Substitutions in an antibody Fv against a Bradyrhizobium tetratricopeptide repeat protein

The starting design was an antibody Fv modelled against a largely helical surface of a tetratricopeptide repeat protein from Bradyrhizobium diazoefficiens. All structures and effects on binding described here were computed, and none was tested at the bench.

Target: MARTALDLLELEKLALGAMNAGHLKEAAALYAEIVALNPGWEHGAALYSLACCYEDLDELTSAEECYRRALSYEPESPTFIGGLASFLHLHGSQS

Starting Fv: VH: EVKLLESGPGLVQPSQTLSLTCTVSGFSLDVQRFSWVRQPPGKGLEWIAAIRSSGRTQYNSALKSRLSINRDTSKSQVFLKMNSLQTEDTAIYFCTRYVRRDNEIYWGPGTMVTVSS VL: DIQMTQSPPSLSASLGDKVTITCQASQDVFFVLAWYQQKPGKAPRQLIRYVSEPVLGTPSRFSGSGSGRDFSFSISNVASEDIASYYCLQLFPTMTFGAGTKLEIK

Computed backbone of the complex, before any changes:
Amino acid sequence: MARTALDLLELEKLALGAMNAGHLKEAAALYAEIVALNPGWEHGAALYSLACCYEDLDELTSAEECYRRALSYEPESPTFIGGLASFLHLHGSQS
Amino acid sequence: EVKLLESGPGLVQPSQTLSLTCTVSGFSLDVQRFSWVRQPPGKGLEWIAAIRSSGRTQYNSALKSRLSINRDTSKSQVFLKMNSLQTEDTAIYFCTRYVRRDNEIYWGPGTMVTVSS
Amino acid sequence: DIQMTQSPPSLSASLGDKVTITCQASQDVFFVLAWYQQKPGKAPRQLIRYVSEPVLGTPSRFSGSGSGRDFSFSISNVASEDIASYYCLQLFPTMTFGAGTKLEIK
Repeated sequence: MARTALDLLELEKLALGAMNAGHLKEAAALYAEIVALNPGWEHGAALYSLACCYEDLDELTSAEECYRRALSYEPESPTFIGGLASFLHLHGSQS
Repeated sequence: EVKLLESGPGLVQPSQTLSLTCTVSGFSLDVQRFSWVRQPPGKGLEWIAAIRSSGRTQYNSALKSRLSINRDTSKSQVFLKMNSLQTEDTAIYFCTRYVRRDNEIYWGPGTMVTVSS
Repeated sequence: DIQMTQSPPSLSASLGDKVTITCQASQDVFFVLAWYQQKPGKAPRQLIRYVSEPVLGTPSRFSGSGSGRDFSFSISNVASEDIASYYCLQLFPTMTFGAGTKLEIK
């Protein structure tokens, strides 16, 4: 839907701006809104970005969940595989 | 944009302690993994130490006994200390920042440290 | 610590050649592997992230491949501006650089 896609693009622009400014709680809230509207936005990239935000905020359980969900959209993604593997090596499994 | 700038003594004598400072500017509240990487003249790149957003430190095992990495978040500074300097510690020392979202490393311009009598 | 074994230590190529550089990790790095170019007196520039993904601005003649412990980097159609040292880097979870490969043009 063209109007829904425009809303997601605007939210993503705001989320990236918050990330670049180091406003991680704001960025996480914006990515969480993107994921609520379309969990597979950009083939799981929104979930991956959300996982990185949660990890930096020390919300490790939420981070792991988002890393795994992103991977489910692109199971062969080097980015999603590498991100989850690095998280688990650094922090251990939270489940 | 976040910028990294190294500062240090330039010339140091053997057996002394090296103290380096990396000043982070371009104001970002995002405190991420910072590393020191060195390169002796004409040689390859060698990772030295890292400090993560949590404050957890990691060191190159071959150098670990001589190293300390610290930070002062209120001044946006990361520090490296290396004691018992020898001439083979002569190198360009780079401050780096790693961003996992991008899987990219951002480099400072480096500062030359010469260890010589 | 993860060791990165990079080969060859140097290459001599003609303009237009294809060259290939390899790196082998001492353990699985789960695709968290990058390739860097460094010209004398400058900080390294990242060309490739996650084994095979070019970063913004990487010319298309640069490519990477591999998985697990074994990785390759190739320059097709070598140009004079490609004279540099090239390094692999693992970021899982620490940093380890390969020893580097110096590329010269005949």

Binder residues carry H: or L: for the heavy or light chain, and unprefixed residues belong to the target. Numbering runs sequentially along each chain, without an antibody numbering scheme.

The light chain supplied most of the packing. L:Phe30 lay against Ala85, L:Phe31 against Pro78 and Ile81, and L:Val32 over Gly82. L:Phe92 covered Ala85, Ser86 and His89, with L:Pro93 also touching His89. L:Tyr50 rested on Pro78 and Thr79 and hydrogen-bonded to Tyr48, while L:Glu53 bonded to Thr79.

From CDR-H3, H:Arg100 lay along Cys52, formed a salt bridge with Glu55 and hydrogen-bonded to Ser86, and H:Arg101 touched Met19. In CDR-H2, H:Arg52 leaned on Leu90, whose backbone bonded to H:Arg56. Each round modified the best design so far, the incumbent, and was compared with it.

1. H:D30N/H:R56V was predicted to be neutral, and the starting design stayed. H:Asp30 in CDR-H1 had only grazed Asp56, and asparagine found no lasting partner. Valine lost the hydrogen bond from H:Arg56 to the Leu90 backbone, which suggested that this bond contributed little in the starting pose.

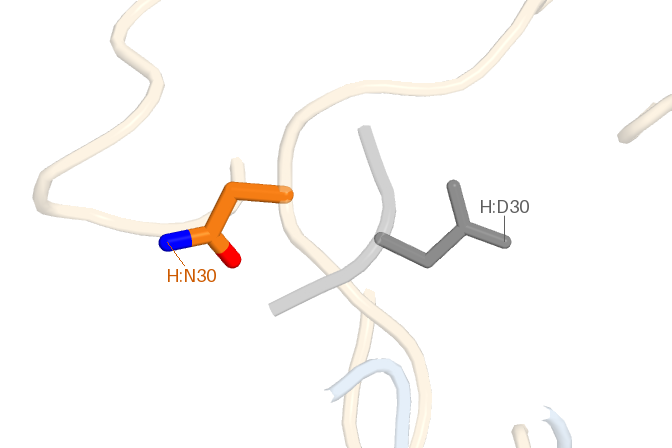
H:D30N with the old binder laid onto the new pose, the old side chain gray and the new one orange; target residues, blue elsewhere, are too distant to be drawn. In every panel, a dashed line is a polar contact in that particular model; the discussion ignores those that don't recur across predictions.

2. With L:F92Q, the modelled interface deteriorated. The CDR-L3 phenylalanine had covered Ala85, Ser86 and His89, and the glutamine variant could not be placed reliably on the target. Since this was a lone substitution, it pointed to a need for nonpolar surface against that helix, which a flexible amide supplies poorly.

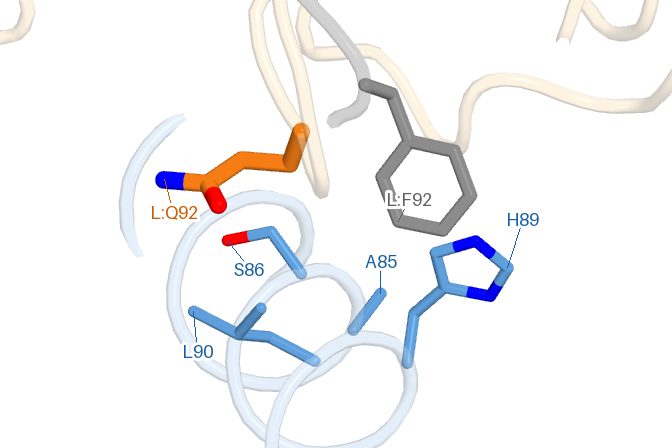
L:F92Q beside target Ala85, Ser86, His89 and Leu90.

3. H:L29H/L:F30A was predicted to diminish binding. Alanine removed the ring that had rested on Ala85, and no dependable pose emerged. H:Leu29 had made no persistent target contact, but histidine there might have disturbed the shape of CDR-H1, so either change could have been responsible.

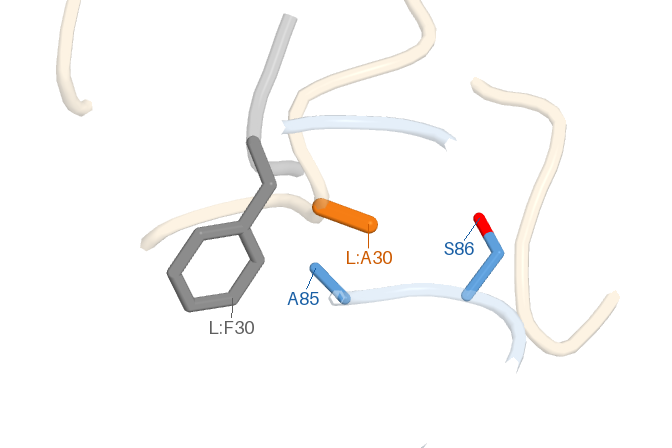
L:F30A laid onto the earlier design's pose, near target Ala85 and Ser86.

4. The CDR-L1 pair L:F31L/L:V32L was predicted to be deleterious. The original residues had covered Pro78, Ile81 and Gly82, whereas the variant's placement was uncertain. Both replacements were hydrophobic, making shape the likelier problem: leucine lacks phenylalanine's flat face and reaches farther than valine.

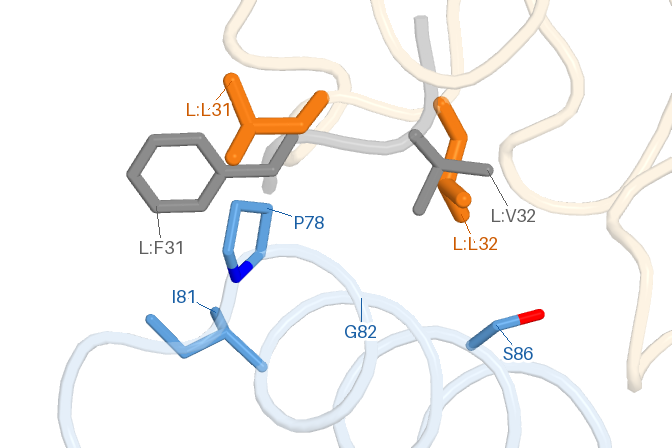
L:F31L/L:V32L with target Pro78, Ile81, Gly82 and Ser86.

5. H:S54K/L:Y50F improved the modelled interface and became the incumbent. Where H:Ser54 had no regular partner, lysine reached from CDR-H2 to form a salt bridge with Asp58. L:Phe50 stayed against Thr79 but lacked the hydroxyl that had bonded to Tyr48. The new charge pair was a plausible source of the gain, although the two substitutions were not tested separately.

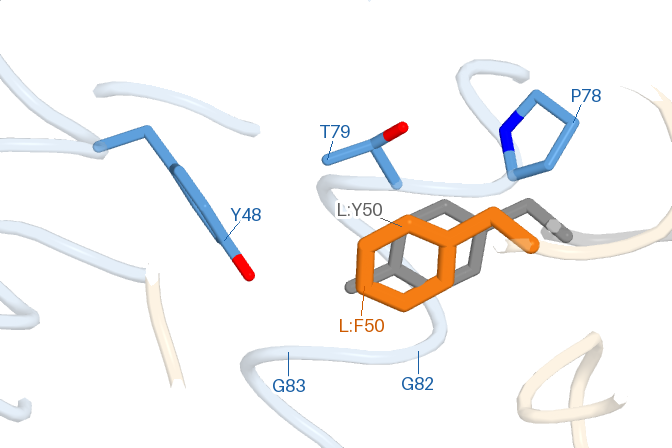
L:Y50F among target Tyr48, Pro78, Thr79, Gly82 and Gly83.

6. H:V31R/H:K54E/H:R100M/L:F92E was predicted to diminish binding sharply. No trustworthy pose was found. The substitutions removed the positive partners of Asp58 and Glu55, and put charges where H:Val31 had touched Leu24 and Asp56 and where L:Phe92 had covered its helix. Repulsion between H:Glu54 and the acidic patch may have added to the damage.

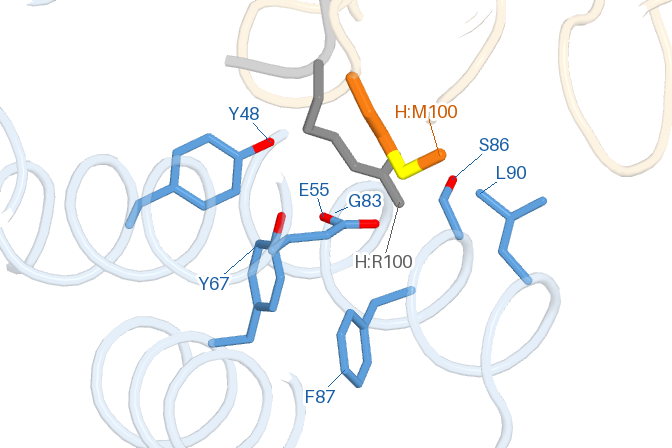
H:R100M laid onto the earlier design's pose, with target residues including Glu55, Tyr67 and Ser86.

7. The modelled interface deteriorated with H:R100W/L:F92H. Tryptophan kept the packing against Cys52 and Ser86 and hydrogen-bonded to Tyr67, but gave up the Glu55 salt bridge and the bond to Ser86. Histidine retained Ala85 and His89 while losing Ser86. Lost charge pairing, a more polar ring at L:92, or both could have explained the result.

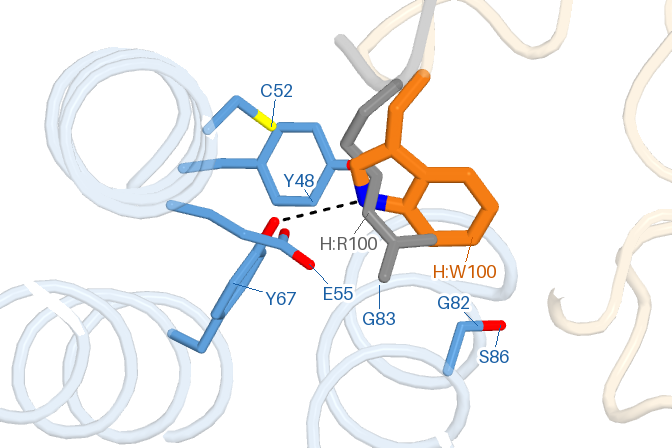
H:R100W with target residues including Cys52, Glu55, Tyr67 and Ser86.

8. L:F92L was predicted to boost binding and was carried forward. Leucine covered Ala85, Ser86 and His89 just as phenylalanine had. Elsewhere, L:Phe30 gained contact with His89 and H:Arg100 lost its hydrogen bond to Ser86. The site evidently did not require an aromatic ring, and a smaller hydrophobic residue may have let the neighbouring loop settle closer.

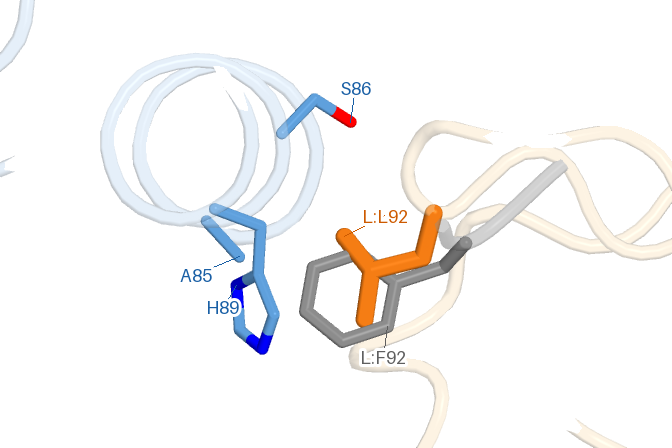
L:F92L against target Ala85, Ser86 and His89.

9. H:R101F/L:V32T came out as deleterious in the prediction. Phenylalanine kept arginine's contacts with Met19, Ser49 and Cys52 and added target Leu16 and Tyr31, but lost the hydrogen bond to Ser49. Threonine still covered Gly82, while L:Phe50 slipped off Pro78. Wider contact was not enough, perhaps because threonine brought a hydroxyl into a snug site previously filled by valine.

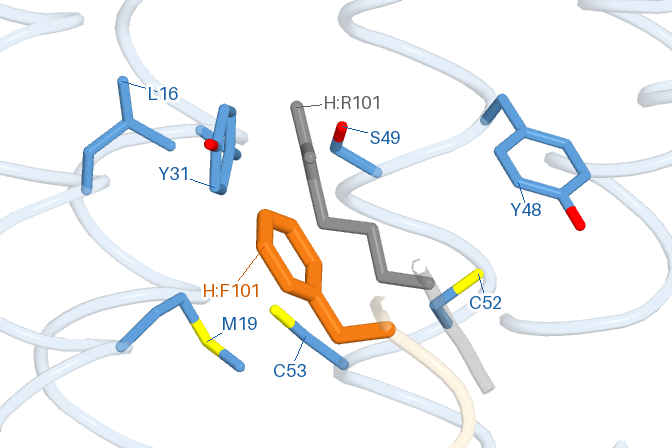
H:R101F with target residues including Leu16, Met19, Tyr31, Ser49 and Cys52.

10. H:R33D/H:R52D/L:F50N/L:L91F lowered predicted binding. H:Asp52 lost arginine's contact with Leu90, and L:Asn50 kept Pro78 and bonded to Thr79 but left Gly82. Neither H:Asp33 nor L:Phe91 engaged the target consistently. H:Arg100 gained a salt bridge to Asp56, while H:Arg56 lost one it had by then formed with Asp58. Replacing arginines with aspartates probably suited this acidic surface poorly.

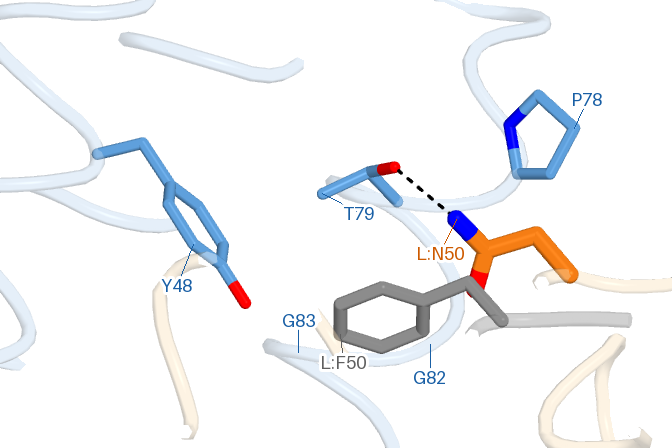
L:F50N among target Tyr48, Pro78, Thr79, Gly82 and Gly83.

11. With H:F27Y/H:R101K/L:F30Y/L:L92Q, the modelled interface deteriorated badly. H:Tyr27 added a bond to the Asn20 backbone, but lysine lost the bond to Ser49 and L:Tyr30 lost contact with His89. Glutamine kept only Ser86, leaving Ala85 and His89. Given round 2, glutamine was the leading suspect, though its share here could not be separated.

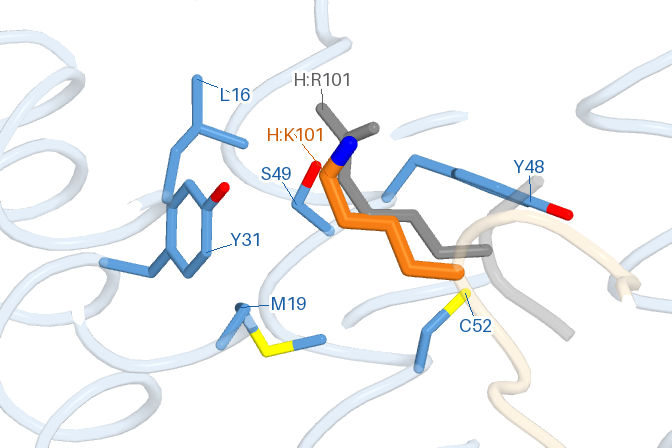
H:R101K with target residues including Met19, Ser49 and Cys52.

12. H:R33Y/H:R100F was predicted to be strongly deleterious. H:33 had no stable target contact before or after. H:Arg100 had lain against Cys52 and Ser86, paired with Glu55 and bonded to the Gly83 backbone, whereas phenylalanine merely touched Glu55. A ring with neither charge nor hydrogen-bond donors seemed a poor match for this polar site.

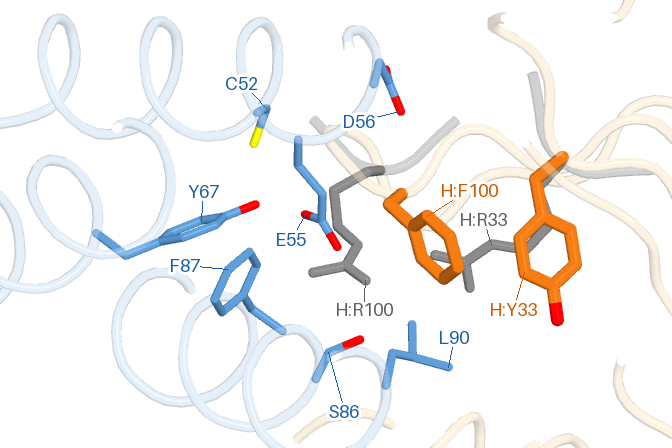
H:R33Y/H:R100F with target residues including Cys52, Glu55, Asp56 and Ser86.

13. H:R101S/L:F50L left predicted binding about the same and was not adopted. Serine retained only Cys52, and leucine only Thr79. The H:Lys54 salt bridge to Asp58 also disappeared, while H:Arg100 regained its bond to Ser86. The contacts did not explain why these losses cost so little.

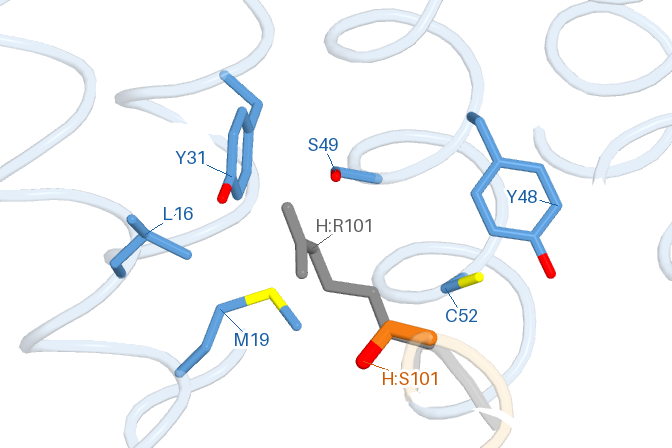
H:R101S with target residues including Met19, Ser49 and Cys52.

14. On its own, L:F30T was predicted to diminish binding. Threonine still touched Ala85 but no longer reached His89. L:Pro93 also lost Leu90, and H:Val31 lost Leu24. A large ring at L:30 appeared useful for spanning a helical turn, and possibly for steadying the whole Fv.

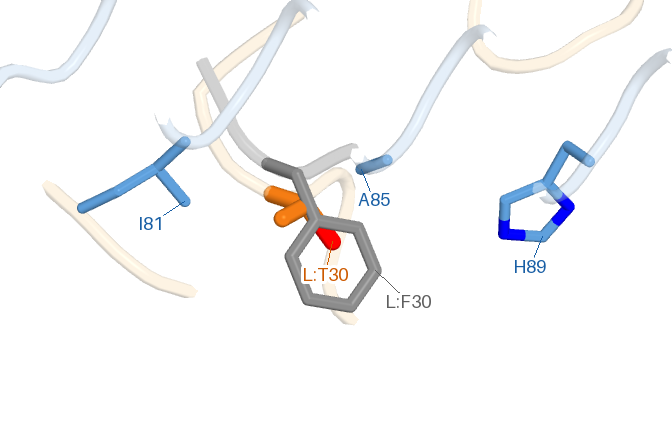
L:F30T beside target Ile81, Ala85 and His89.

15. H:R33K/L:F31Y was predicted to be beneficial, giving a new incumbent. Tyrosine preserved the packing against Pro78 and Ile81, and lysine, like the arginine before it, had no sustained target contact. The visible gain was at H:Arg100, which now packed against Glu55 and Asp56 and added a salt bridge to Asp56. The benefit may therefore have been indirect, and it could not be assigned to either substitution.

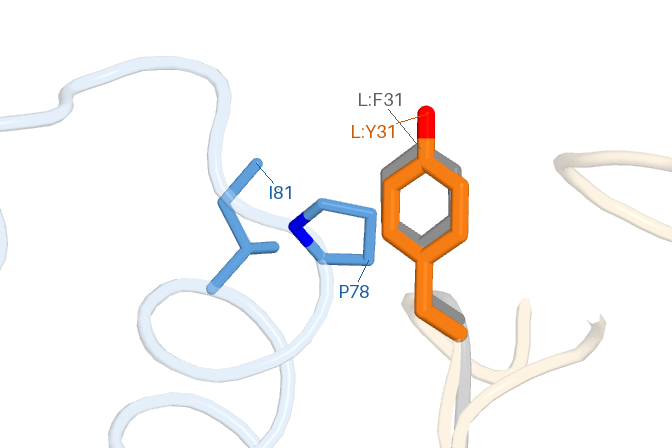
L:F31Y against target Pro78 and Ile81.

16. H:V31Y/L:F50Y made the modelled interface deteriorate. H:Tyr31 extended from Leu24 to Asp56 and Leu57, and L:Tyr50 recovered the Tyr48 hydrogen bond while losing Gly82. H:Lys33 gained salt bridges to Glu55 and Asp56, but H:Arg100 lost its Asp56 bridge and its packing against both acids, bonding to Ser86 instead. That rearrangement may have outweighed the added contacts.

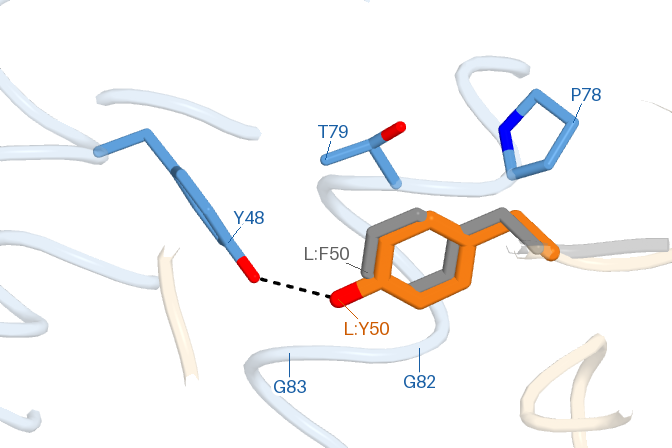
L:F50Y among target Tyr48, Pro78, Thr79, Gly82 and Gly83.

17. Predicted binding fell with H:S53N/L:F50Y. Serine had only skimmed the acidic patch, and asparagine hydrogen-bonded to Asp58. Tyrosine bonded to Tyr48 while keeping Pro78, Thr79 and Gly82. Despite these local gains, H:Arg100 again exchanged its Asp56 contacts for a bond to Ser86, a possible common cause with round 16.

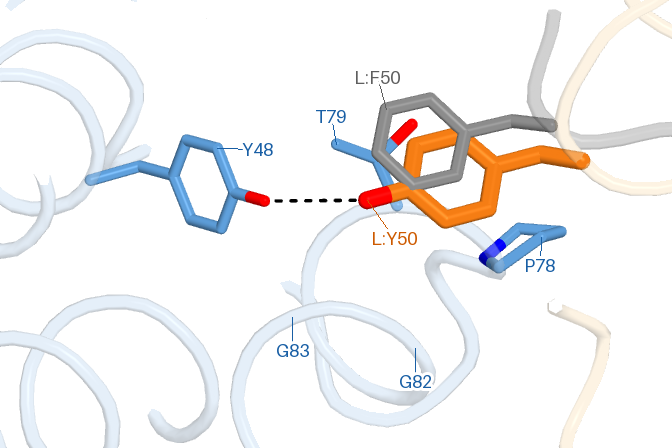
L:F50Y with target Tyr48, Pro78, Thr79, Gly82 and Gly83 nearby.

18. H:S28P/H:D102F/L:F30Y/L:F50Y improved the modelled interface and was kept. Previously unengaged positions joined in, with H:Pro28 against Gly22 and H:Phe102 against Met19. L:Tyr30 held Ala85 and His89, and L:Tyr50 traded Gly82 for the Tyr48 bond. H:Ser53 also bonded to the Asp56 backbone, H:Arg101 reached Tyr48, and H:Arg100 kept its Asp56 bridge. Since L:F50Y had appeared in two unfavourable pairs, the new nonpolar contacts were a plausible, though unisolated, explanation.

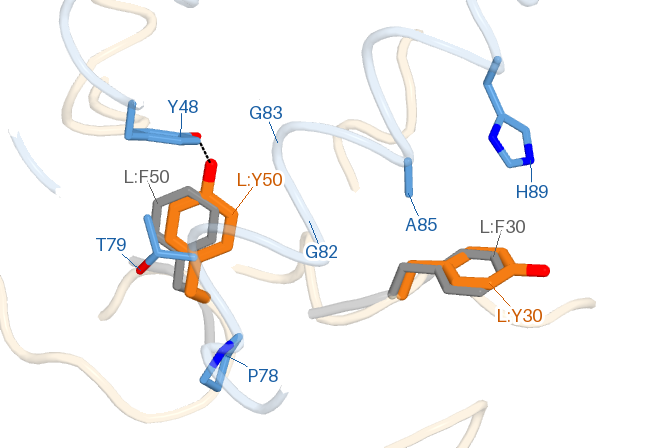
L:F30Y/L:F50Y with target residues including Tyr48, Pro78, Thr79, Ala85 and His89.

The round 18 design was the best overall, with a confidently modelled interface and far better predicted binding than the start. It carried H:S28P/H:R33K/H:S54K/H:D102F/L:F30Y/L:F31Y/L:F92L, with L:50 back at its original tyrosine.

Final Fv: VH: EVKLLESGPGLVQPSQTLSLTCTVSGFPLDVQKFSWVRQPPGKGLEWIAAIRSKGRTQYNSALKSRLSINRDTSKSQVFLKMNSLQTEDTAIYFCTRYVRRFNEIYWGPGTMVTVSS VL: DIQMTQSPPSLSASLGDKVTITCQASQDVYYVLAWYQQKPGKAPRQLIRYVSEPVLGTPSRFSGSGSGRDFSFSISNVASEDIASYYCLQLLPTMTFGAGTKLEIK

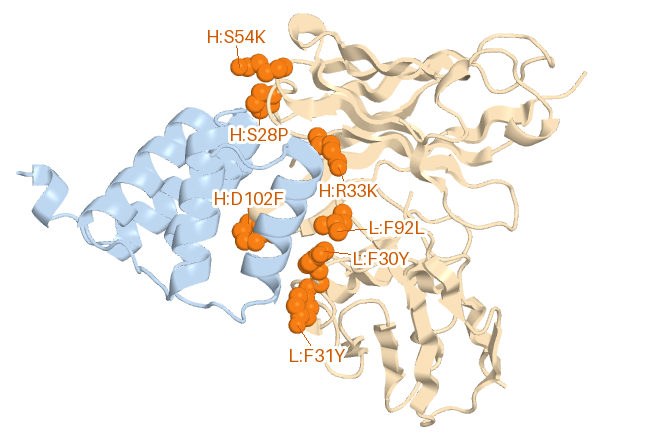
The whole final complex, with the target pale blue, the binder pale orange and side chains that differ from the start shown as orange spheres.

On the heavy chain, the predictions favoured positive charge facing Glu55, Asp56 and Asp58. H:Arg100 paired with the first two in the final model, while H:Arg56 paired with Asp58 and H:Lys54 lay against it. Every variant that replaced H:Arg100 or put acids into CDR-H2 fared worse, although all carried other changes. Nonpolar contacts from H:Phe27, H:Pro28, H:Val31 and H:Phe102 covered the patch from Met19 to Leu24. H:Arg101 bonded to Ser49, but serine there was tolerated in one pairing.

On the light chain, they favoured well-fitted hydrophobic surface along Pro78 to Leu90: aromatic rings at L:30 and L:31, valine at L:32 over Gly82, and leucine at L:92 beside L:Pro93. Either phenylalanine or tyrosine served at L:50, depending on the accompanying substitutions. The clearest things to avoid, each shown by a single substitution, were a polar residue such as glutamine at L:92 and a short one such as threonine at L:30. Extra contacts elsewhere did not improve predicted binding when they came with the loss of the H:Arg100 salt bridge to Asp56.